Designing an antibody against an anti-sigma factor antagonist

Target, an anti-sigma factor antagonist from Spirochaetota (possibly one domain of it): MKYVLEEGKGSVTIKIEEELLNTQNSEELKTILNELYIKGNRQIEMDLSRVKATNSSGIGKILFFYKKLSEEGGSLKIKAISKDLKETFKLLRLDKLFNL

Starting antibody Fv: VH: EVQLQQSGPELVQPGASVKISCKTSGYDFDDDFIHWVKQSHGKSLEWIGGILVSKGKTSYKQSFKDKATLTVDKSSSTAYMELNSLTSEDSAVYYCATIEDDYWGQGTLVTVSA VL: DILLTQSPAILSVSPGERVSFSCRASQSVIILLHWFQQRINGSPRLLIEYGSRLASGIPSRFSGSGSGTDFTLTINSVESEDIADYYCQQMMQLPITFGSGTKLEIK

Here is the predicted structure of the unmutated complex.
């Protein structure tokens, strides 16, 4: 999976450089998020501006880490999102969860 | 005040079509989906589909794809659901609802009888 | 499709009692499980979103817990106005689905 990490003050941003977040690369996303978590990151931002479509596996990985970080006093935020993906999020009420 | 006002009850013959309206007010729904839900007597709620108000983009449950047609008229702030080729299995209360504020219309009773 | 199984079908309790409603999903919905109330002749009303988040304007006697496949709605002290049907709903994947419901009755 193509991605870029940017470190900020007290947070890390993962930018997904894929147009499709599918079952295979969402497992890779899970691995990357686990590595960030093991390194002690608790404030993670996602840039999904290049992602046009996903499935329940991709959404599931994002939600699993949202829940995991929230339970430990951290956060998972969506910094940017494509128009097409945002419509999918609105259909499933995910836009309210992430304040999009 | 946000309101979803649905059209009144319908008594129709088998094989007919019916078009239910859902007039929205009190909020800008352009970026929202309007969802439609079926509730047969004594049964649970069943999602039919949703329509994105700004674009008219639709998503349907597969079993309703050939039964229901969702449209929106932005100039009147009204969403519509048309049910075609009605049978007794289509007799139900039909609701429209928003995602944004979790508001529901009052329901529209459709009765299909000979 | 994700099947939501609610139990029991009917709860019959006295005013002031604590009552719990169960919803079990056929596969994980993580936290995308919402609870609705429907009074007789009324439209559904959102009570709990995302498994545990109290919806705006809902009395604090209502609470939700659980994640994954097993979810619970609780009323800590039942009031007469709580007589209704209660439904769970998942939005983890399309099609959106609802549980079969639990009817709350007052003895």
């Amino acid at each position: 999976m193509k991605y870029v990490l940017e470190e900020g003050k007290g947070s890390v941003t993962i930018k997904i450089e894929e147009e499709l977040l599918n079952t295979q690369n969402s497992e890779e996303l899970k691995t990357i998020l686990n590595e960030l978590y093991i390194k002690g990151n608790r404030q993670i931002e996602m840039d999904l501006s290049r992602v046009k479509a996903t499935n329940s596996s991709g959404i599931g990985k994002i939600l699993f880490f949202y829940k995991k970080l929230s339970e430990e006093g951290g956060s998972l935020k969506i910094k940017a999102i494509s128009k097409d993906l945002k419509e999918t999020f609105k259909l499933l009420r995910l836009d309210k969860l992430f304040n999009l | 005040e946000v309101q979803l006002q649905q059209s009144g009850p319908e008594l129709v013959q088998p094989g007919a079509s019916v078009k239910i309206s859902c007039k929205t007010s009190g909020y800008d729904f352009d970026d929202d989906f309007i969802h439609w839900v079926k509730q047969s007597h004594g049964k649970s709620l069943e999602w039919i589909g949703g329509i994105l108000v700004s674009k008219g983009k639709t998503s349907y449950k597969q079993s309703f794809k050939d039964k229901a047609t969702l449209t929106v008229d932005k100039s009147s702030s009204t969403a519509y659901m048309e049910l075609n080729s009605l049978t007794s299995e289509d007799s139900a209360v039909y609701y429209c609802a928003t995602i944004e504020d979790d508001y529901w219309g009052q329901g529209t009773l459709v009765t299909v009888s000979a | 499709d994700i099947l939501l199984t609610q139990s029991p079908a009917i709860l019959s309790v006295s005013p002031g009692e604590r009552v719990s409603f169960s919803c079990r999903a056929s596969q994980s919905v993580i936290i995308l499980l919402h609870w609705f109330q429907q009074r007789i002749n009324g439209s559904p009303r959102l009570l709990i979103e995302y498994g545990s988040r109290l919806a705006s304007g809902i009395p604090s006697r209502f609470s939700g817990s659980g994640s994954g496949t097993d979810f619970t709605l609780t009323i800590n002290s039942v009031e007469s106005e709580d007589i209704a049907d209660y439904y769970c709903q998942q939005m983890m994947q399309l099609p959106i689905t609802f549980g079969s419901g639990t009817k709350l009755e007052i003895k």

The site is mostly helical. It includes a largely nonpolar patch (S56, I59, G60, L63, F64, Y66), nearby K67, and a stretch from K83 to L97 that mixes leucines with charged residues, with R93 in a loop. Antibody residues carry H: for the heavy chain or L: for the light chain and are numbered sequentially along each; target residues have no prefix. Each round is compared with the working design, the best so far. All structures and binding outcomes here are computer predictions, not measurements.

1. H:L52 rests against E87, and L:L32 against L63 and L94. Is the antibody predicted to attach better after H:L52F + L:L32F? No, far less well. No reliable bound structure emerges. Either ring may be too bulky for a space that suits leucine.

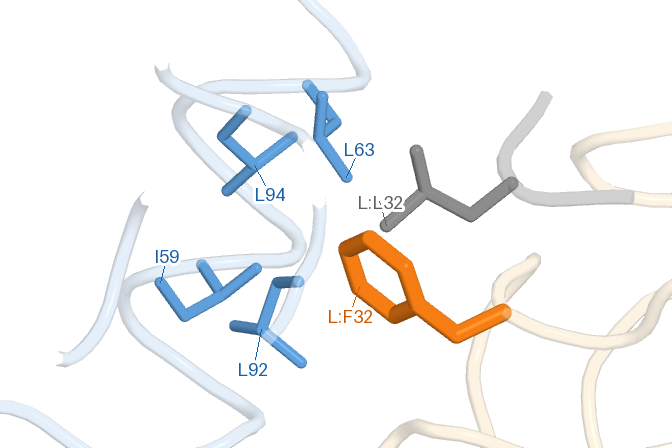
L:L32F near I59, L63, L92 and L94, with the old side chain gray, the new one orange and target residues blue. Here and below, any dashes link polar atoms that lie close in one sampled model; the text follows the consensus of the predictions, so the two can differ.

2. L:I30 lies against G60 and L63, while L:R53 grazes K96. Does L:I30V + L:R53K strengthen the predicted hold? No, it stays roughly where it was. Valine keeps L63 but loses G60, and lysine makes no lasting contact. The lost contacts seem to matter little.

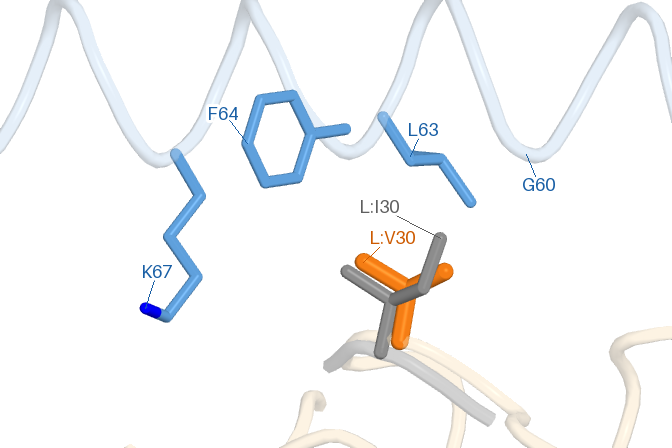
L:I30V near G60, L63, F64 and K67.

3. H:D31 makes a backbone hydrogen bond to K90, and L:M92 covers S56, I59 and L63. Is H:D31Q + L:M92W neutral for predicted binding? No, it is detrimental. Glutamine adds a hydrogen bond to K90, and tryptophan covers the same residues as methionine. Contacts shift elsewhere, including loss of the H:K57 salt bridge to E87, so the large ring may nudge the antibody out of place.

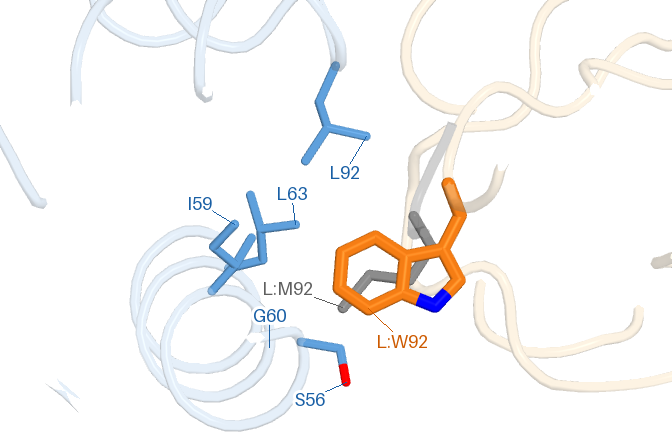
L:M92W near S56, I59, G60 and L63.

4. H:F33 lies against K90 and L91; L:Q89 has no lasting contact. Is H:F33L + L:Q89I expected to make the antibody stickier? No, less sticky. Leucine keeps only L91, isoleucine reaches nothing, and the H:K57 bridge goes. A broad ring may be needed to span both target residues.

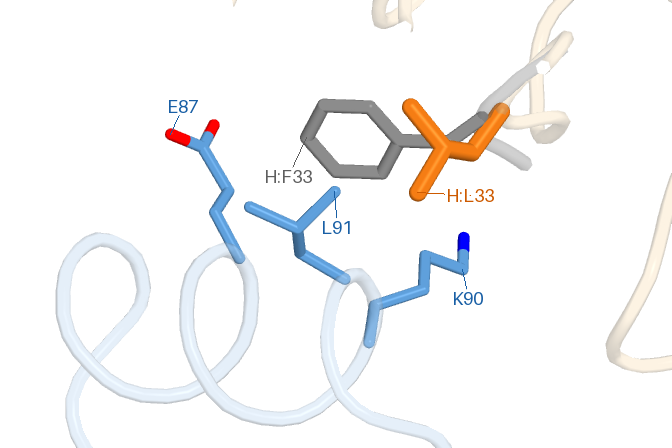
H:F33L near E87, K90 and L91.

5. L:H34 brushes R93, and L:L94 nestles against L91 and L92. Does the modelled antibody attach better after L:H34F + L:L94N? No, less well. Phenylalanine meets R93, but asparagine leaves the target, and L:M92 loses I59 and L63. A polar amide is probably a poor partner for two leucines.

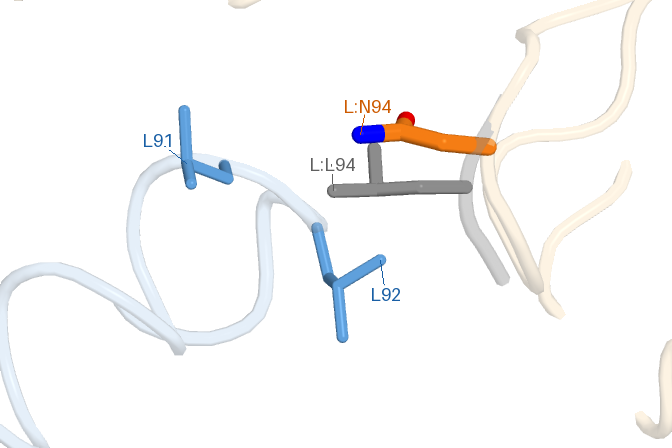
L:L94N near L91 and L92.

6. H:L52 touches E87, while H:I99 touches L91 and R93 and makes a backbone hydrogen bond to R93. Does H:L52V + H:I99L strengthen predicted binding? No, it gets far weaker, with no dependable bound structure. Both replacements stay hydrophobic, so length or branching may matter at one or both positions.

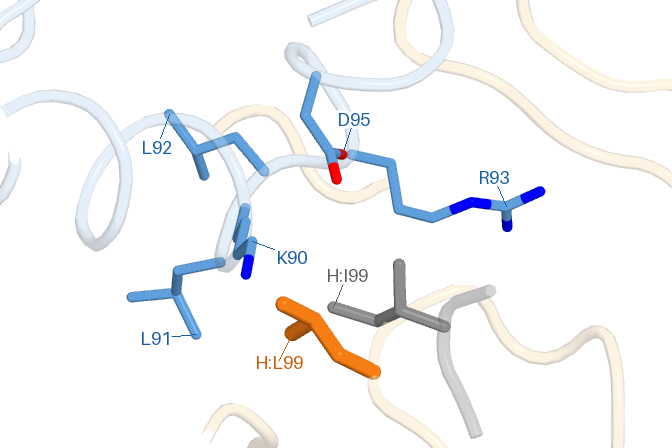
H:I99L near K90, L91, L92 and R93.

7. H:K57 forms a salt bridge with E87, and L:I96 just reaches L91. Is H:K57Y + L:I96V predicted to be neutral? No, it is detrimental. Neither new residue keeps a contact. Losing the charge pair seems the likelier cost, since uncharged tyrosine cannot replace it.

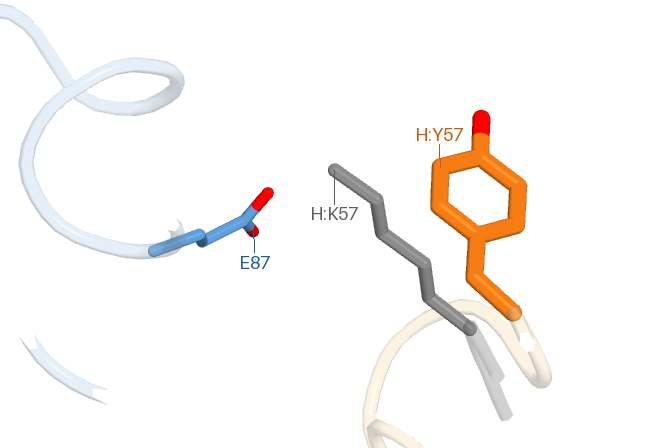
H:K57Y near E87.

8. H:E100 makes a backbone hydrogen bond to K96 but sits near the like-charged D95; L:M91 lies against L92 and R93. Is H:E100Q + L:M91T expected to make the antibody stickier? Yes, much stickier, and both enter the working design. Glutamine hydrogen-bonds to D95. Threonine keeps contact with L92 and hydrogen-bonds to its backbone. Relief of repulsion, the new backbone bond or both could explain the gain.

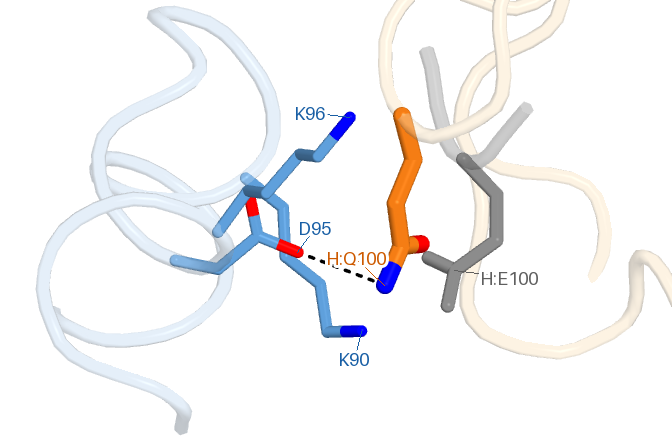
H:E100Q near K90, D95 and K96.

9. L:I31 touches Y66, K67 and L97, and L:T91 bonds to the L92 backbone. Is attachment predicted to improve after L:I31E + L:T91M? No, it is far worse, and no convincing complex forms. Methionine gives up the hydroxyl, yet the starting design docks with it, so placing a charge against Y66 and L97 probably adds to the damage.

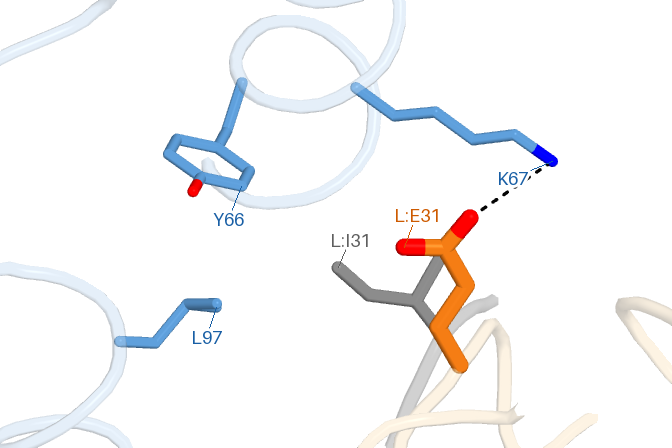
L:I31E near Y66, K67 and L97.

10. H:D30 has no lasting contact, and H:Q100 hydrogen-bonds to D95. Does H:D30L + H:Q100E strengthen the computed hold? No, it stays about the same, and the working design is kept. Leucine contacts nothing, while glutamate again lies by D95 and makes its backbone bond to K96. Unless H:D30L hides a cost, this suggests that L:M91T supplies most of the gain in round 8.

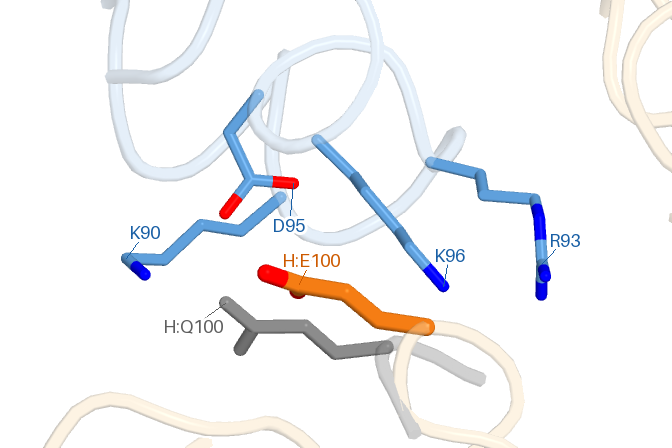
H:Q100E near R93, D95 and K96.

11. H:K55 pairs with E87, though close to the like-charged K83, and L:T91 bonds to the L92 backbone. Is H:K55D + L:T91H neutral in the prediction? No, it is highly detrimental. Aspartate faces E87 with the same charge, histidine touches R93 instead of L92, and L:M92 loses S56 and L63. Repulsion and the missing backbone bond could both contribute.

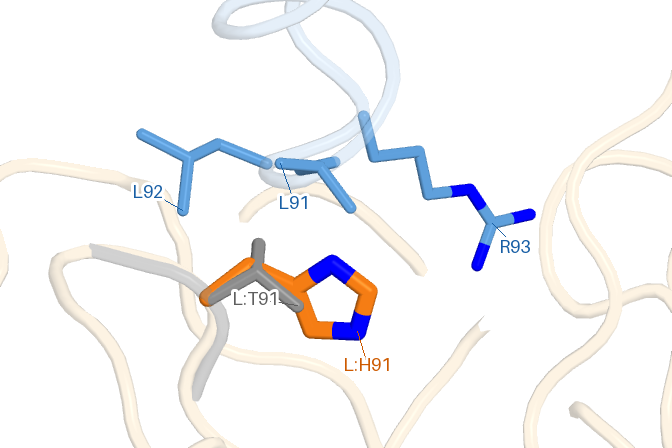
L:T91H near L91, L92 and R93.

12. L:L32 touches L63 and L94, and L:M92 covers S56, I59 and L63. Is L:L32M + L:M92F predicted to make the antibody stickier? Yes, and both join the working design. Each keeps the old contacts, with methionine adding R93 and phenylalanine adding G60. A flexible chain may fill the gap better, and a single flat ring may fit where glycine leaves the helix open. Their shares cannot be separated.

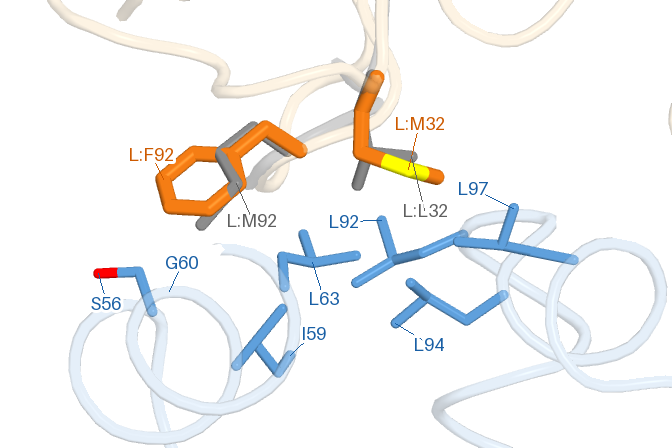
L:L32M + L:M92F near S56, I59, G60, L63 and L94.

13. L:Y50 lies on L97 and hydrogen-bonds to the backbones of R93 and L97; L:F92 covers S56, I59, G60 and L63. Does the modelled antibody attach better after L:Y50D + L:F92S? No, far less well. Aspartate only grazes L97, and serine only grazes I59 and L92. Both seem too short to replace the rings' packing or tyrosine's bonds.

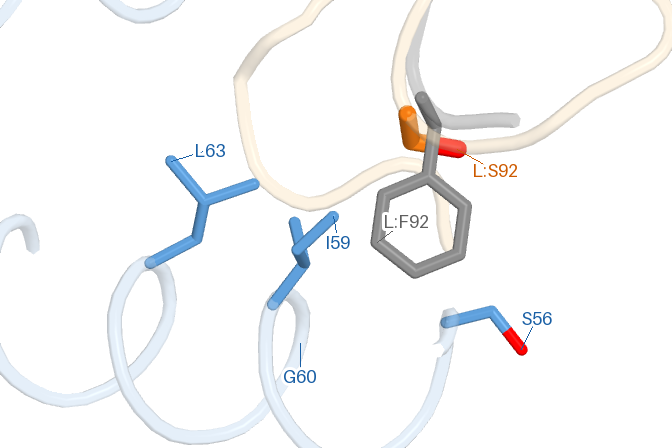
L:F92S near S56, I59, G60 and L63.

14. Framework residue L:E49 forms salt bridges with R93 and K96, while L:R53 brushes Y66, K96 and L97. Does L:E49K + L:R53L strengthen predicted binding? No, it gets weaker. Neither new residue stays in contact. Reversing the charge beside two basic residues is the likelier cause, as L:R53 contributes only light contact.

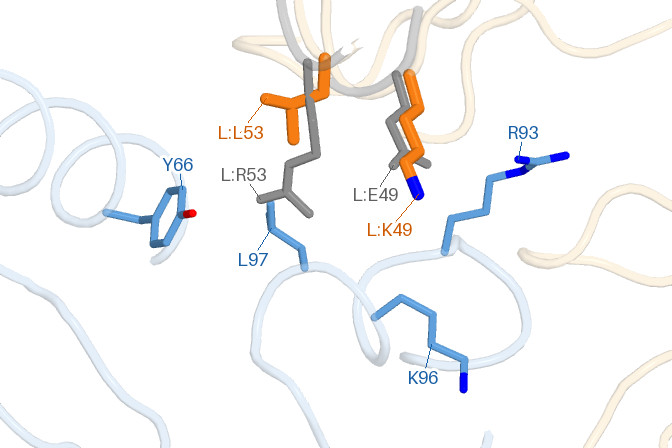
L:E49K + L:R53L near Y66, R93, K96 and L97.

15. L:H34 now rests on R93, and L:L94 on L91 and L92. Is L:H34F + L:L94Y expected to be neutral? No, it is detrimental. Both keep their partners, and tyrosine adds a hydrogen bond to the L91 backbone, but H:K57 loses E87 and H:S59 loses L91. Tyrosine may crowd its neighbours, although L:H34F, shared with round 5, could account for both setbacks.

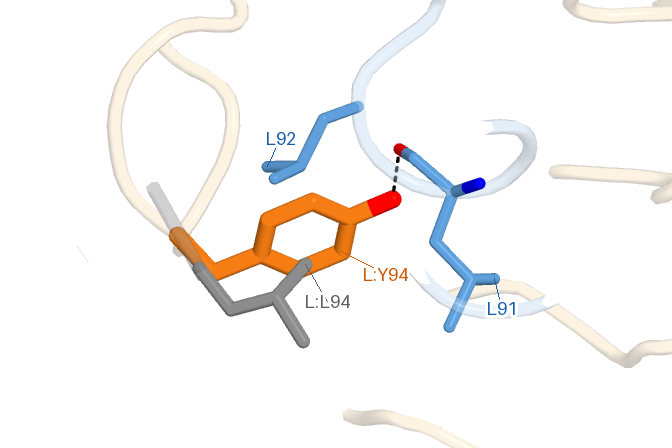
L:L94Y near L91 and L92.

16. L:M32 touches L63, R93 and L94, and L:T91 bonds to the L92 backbone. Is L:M32V + L:T91I predicted to make the antibody stickier? No, much less sticky. Valine only skims L63 and L92. Isoleucine touches L92 and R93 but has no hydroxyl to bond with. Shorter reach and the lost bond probably both count.

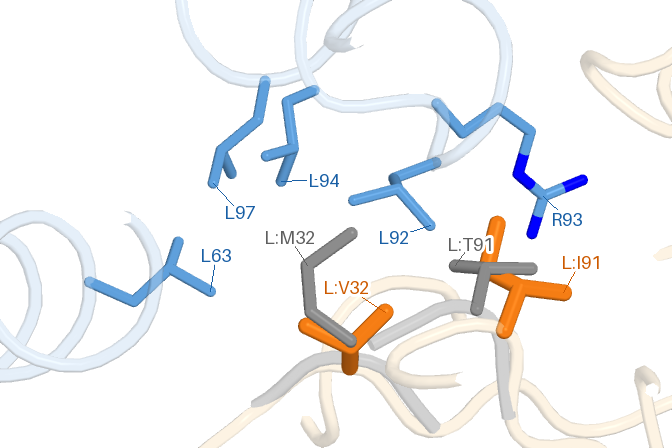
L:M32V + L:T91I near L63, L92, R93 and L94.

17. H:D31 makes its backbone hydrogen bond to K90, and H:S59 touches L91. Is attachment predicted to improve after H:D31S + H:S59K? No, it is about as before, and neither is kept. Both contacts survive, which makes sense for position 31, since a bond through the backbone needs no particular side chain.

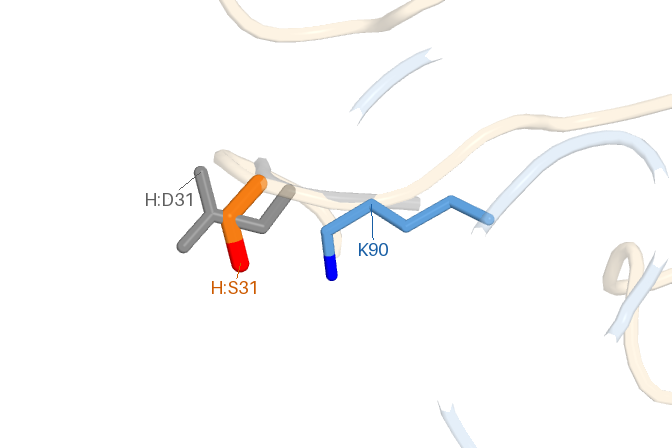
H:D31S near K90.

18. L:I31 touches Y66, K67 and L97, and L:Y50 lies on L97 while bonding to the R93 and L97 backbones. Does L:I31R + L:Y50R strengthen the computed hold? No, it gets far weaker, and no trustworthy complex appears. Two arginines near K67, R93 and K96 probably bring repulsion while disrupting the packing around L97.

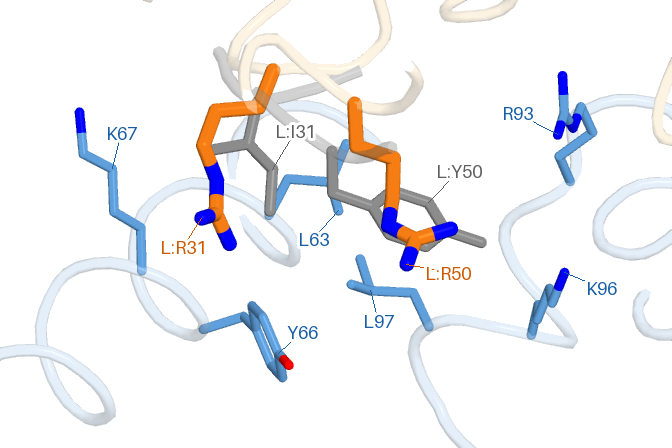
L:I31R + L:Y50R near Y66, K67, R93, K96 and L97.

The best design comes from round 12 and carries H:E100Q + L:L32M + L:M91T + L:M92F. It is predicted to bind far better than the start, with a confidently modelled interface.

Final design: VH: EVQLQQSGPELVQPGASVKISCKTSGYDFDDDFIHWVKQSHGKSLEWIGGILVSKGKTSYKQSFKDKATLTVDKSSSTAYMELNSLTSEDSAVYYCATIQDDYWGQGTLVTVSA VL: DILLTQSPAILSVSPGERVSFSCRASQSVIIMLHWFQQRINGSPRLLIEYGSRLASGIPSRFSGSGSGTDFTLTINSVESEDIADYYCQQTFQLPITFGSGTKLEIK

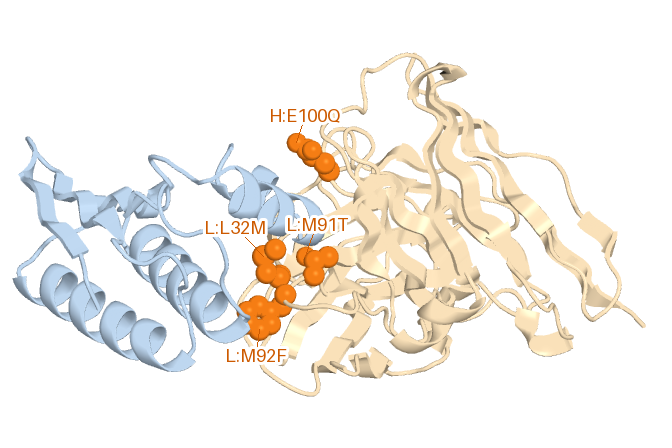
The whole final complex, with the target pale blue, the antibody pale orange and the side chains that differ from the start as orange spheres.

What does this target want? Because replacements come in pairs, preferences at single positions remain inferences. The predictions favor close nonpolar packing from the light chain: phenylalanine at L:92 over I59, G60 and L63, methionine at L:32, isoleucine at L:31, and leucine at L:94 against L91 and L92. They also favor hydroxyls that reach the target's backbone, from L:T91 to L92 and from L:Y50 to R93 and L97.

Around these, the predictions favor matched charges, with L:E49 facing R93 and K96, and H:K55 and H:K57 facing E87. H:F33, H:L52, H:I99 and L:H34 are best retained, while H:30, H:31, H:59, H:100, L:30 and L:53 tolerate some change. The predictions argue against reversing the paired charges, charging L:31 or L:50, shortening L:32 or L:92, and losing the hydroxyl at L:91. Extra bulk alone is no remedy, as designs with phenylalanine at L:32, tryptophan at L:92 or tyrosine at L:94 all fare worse.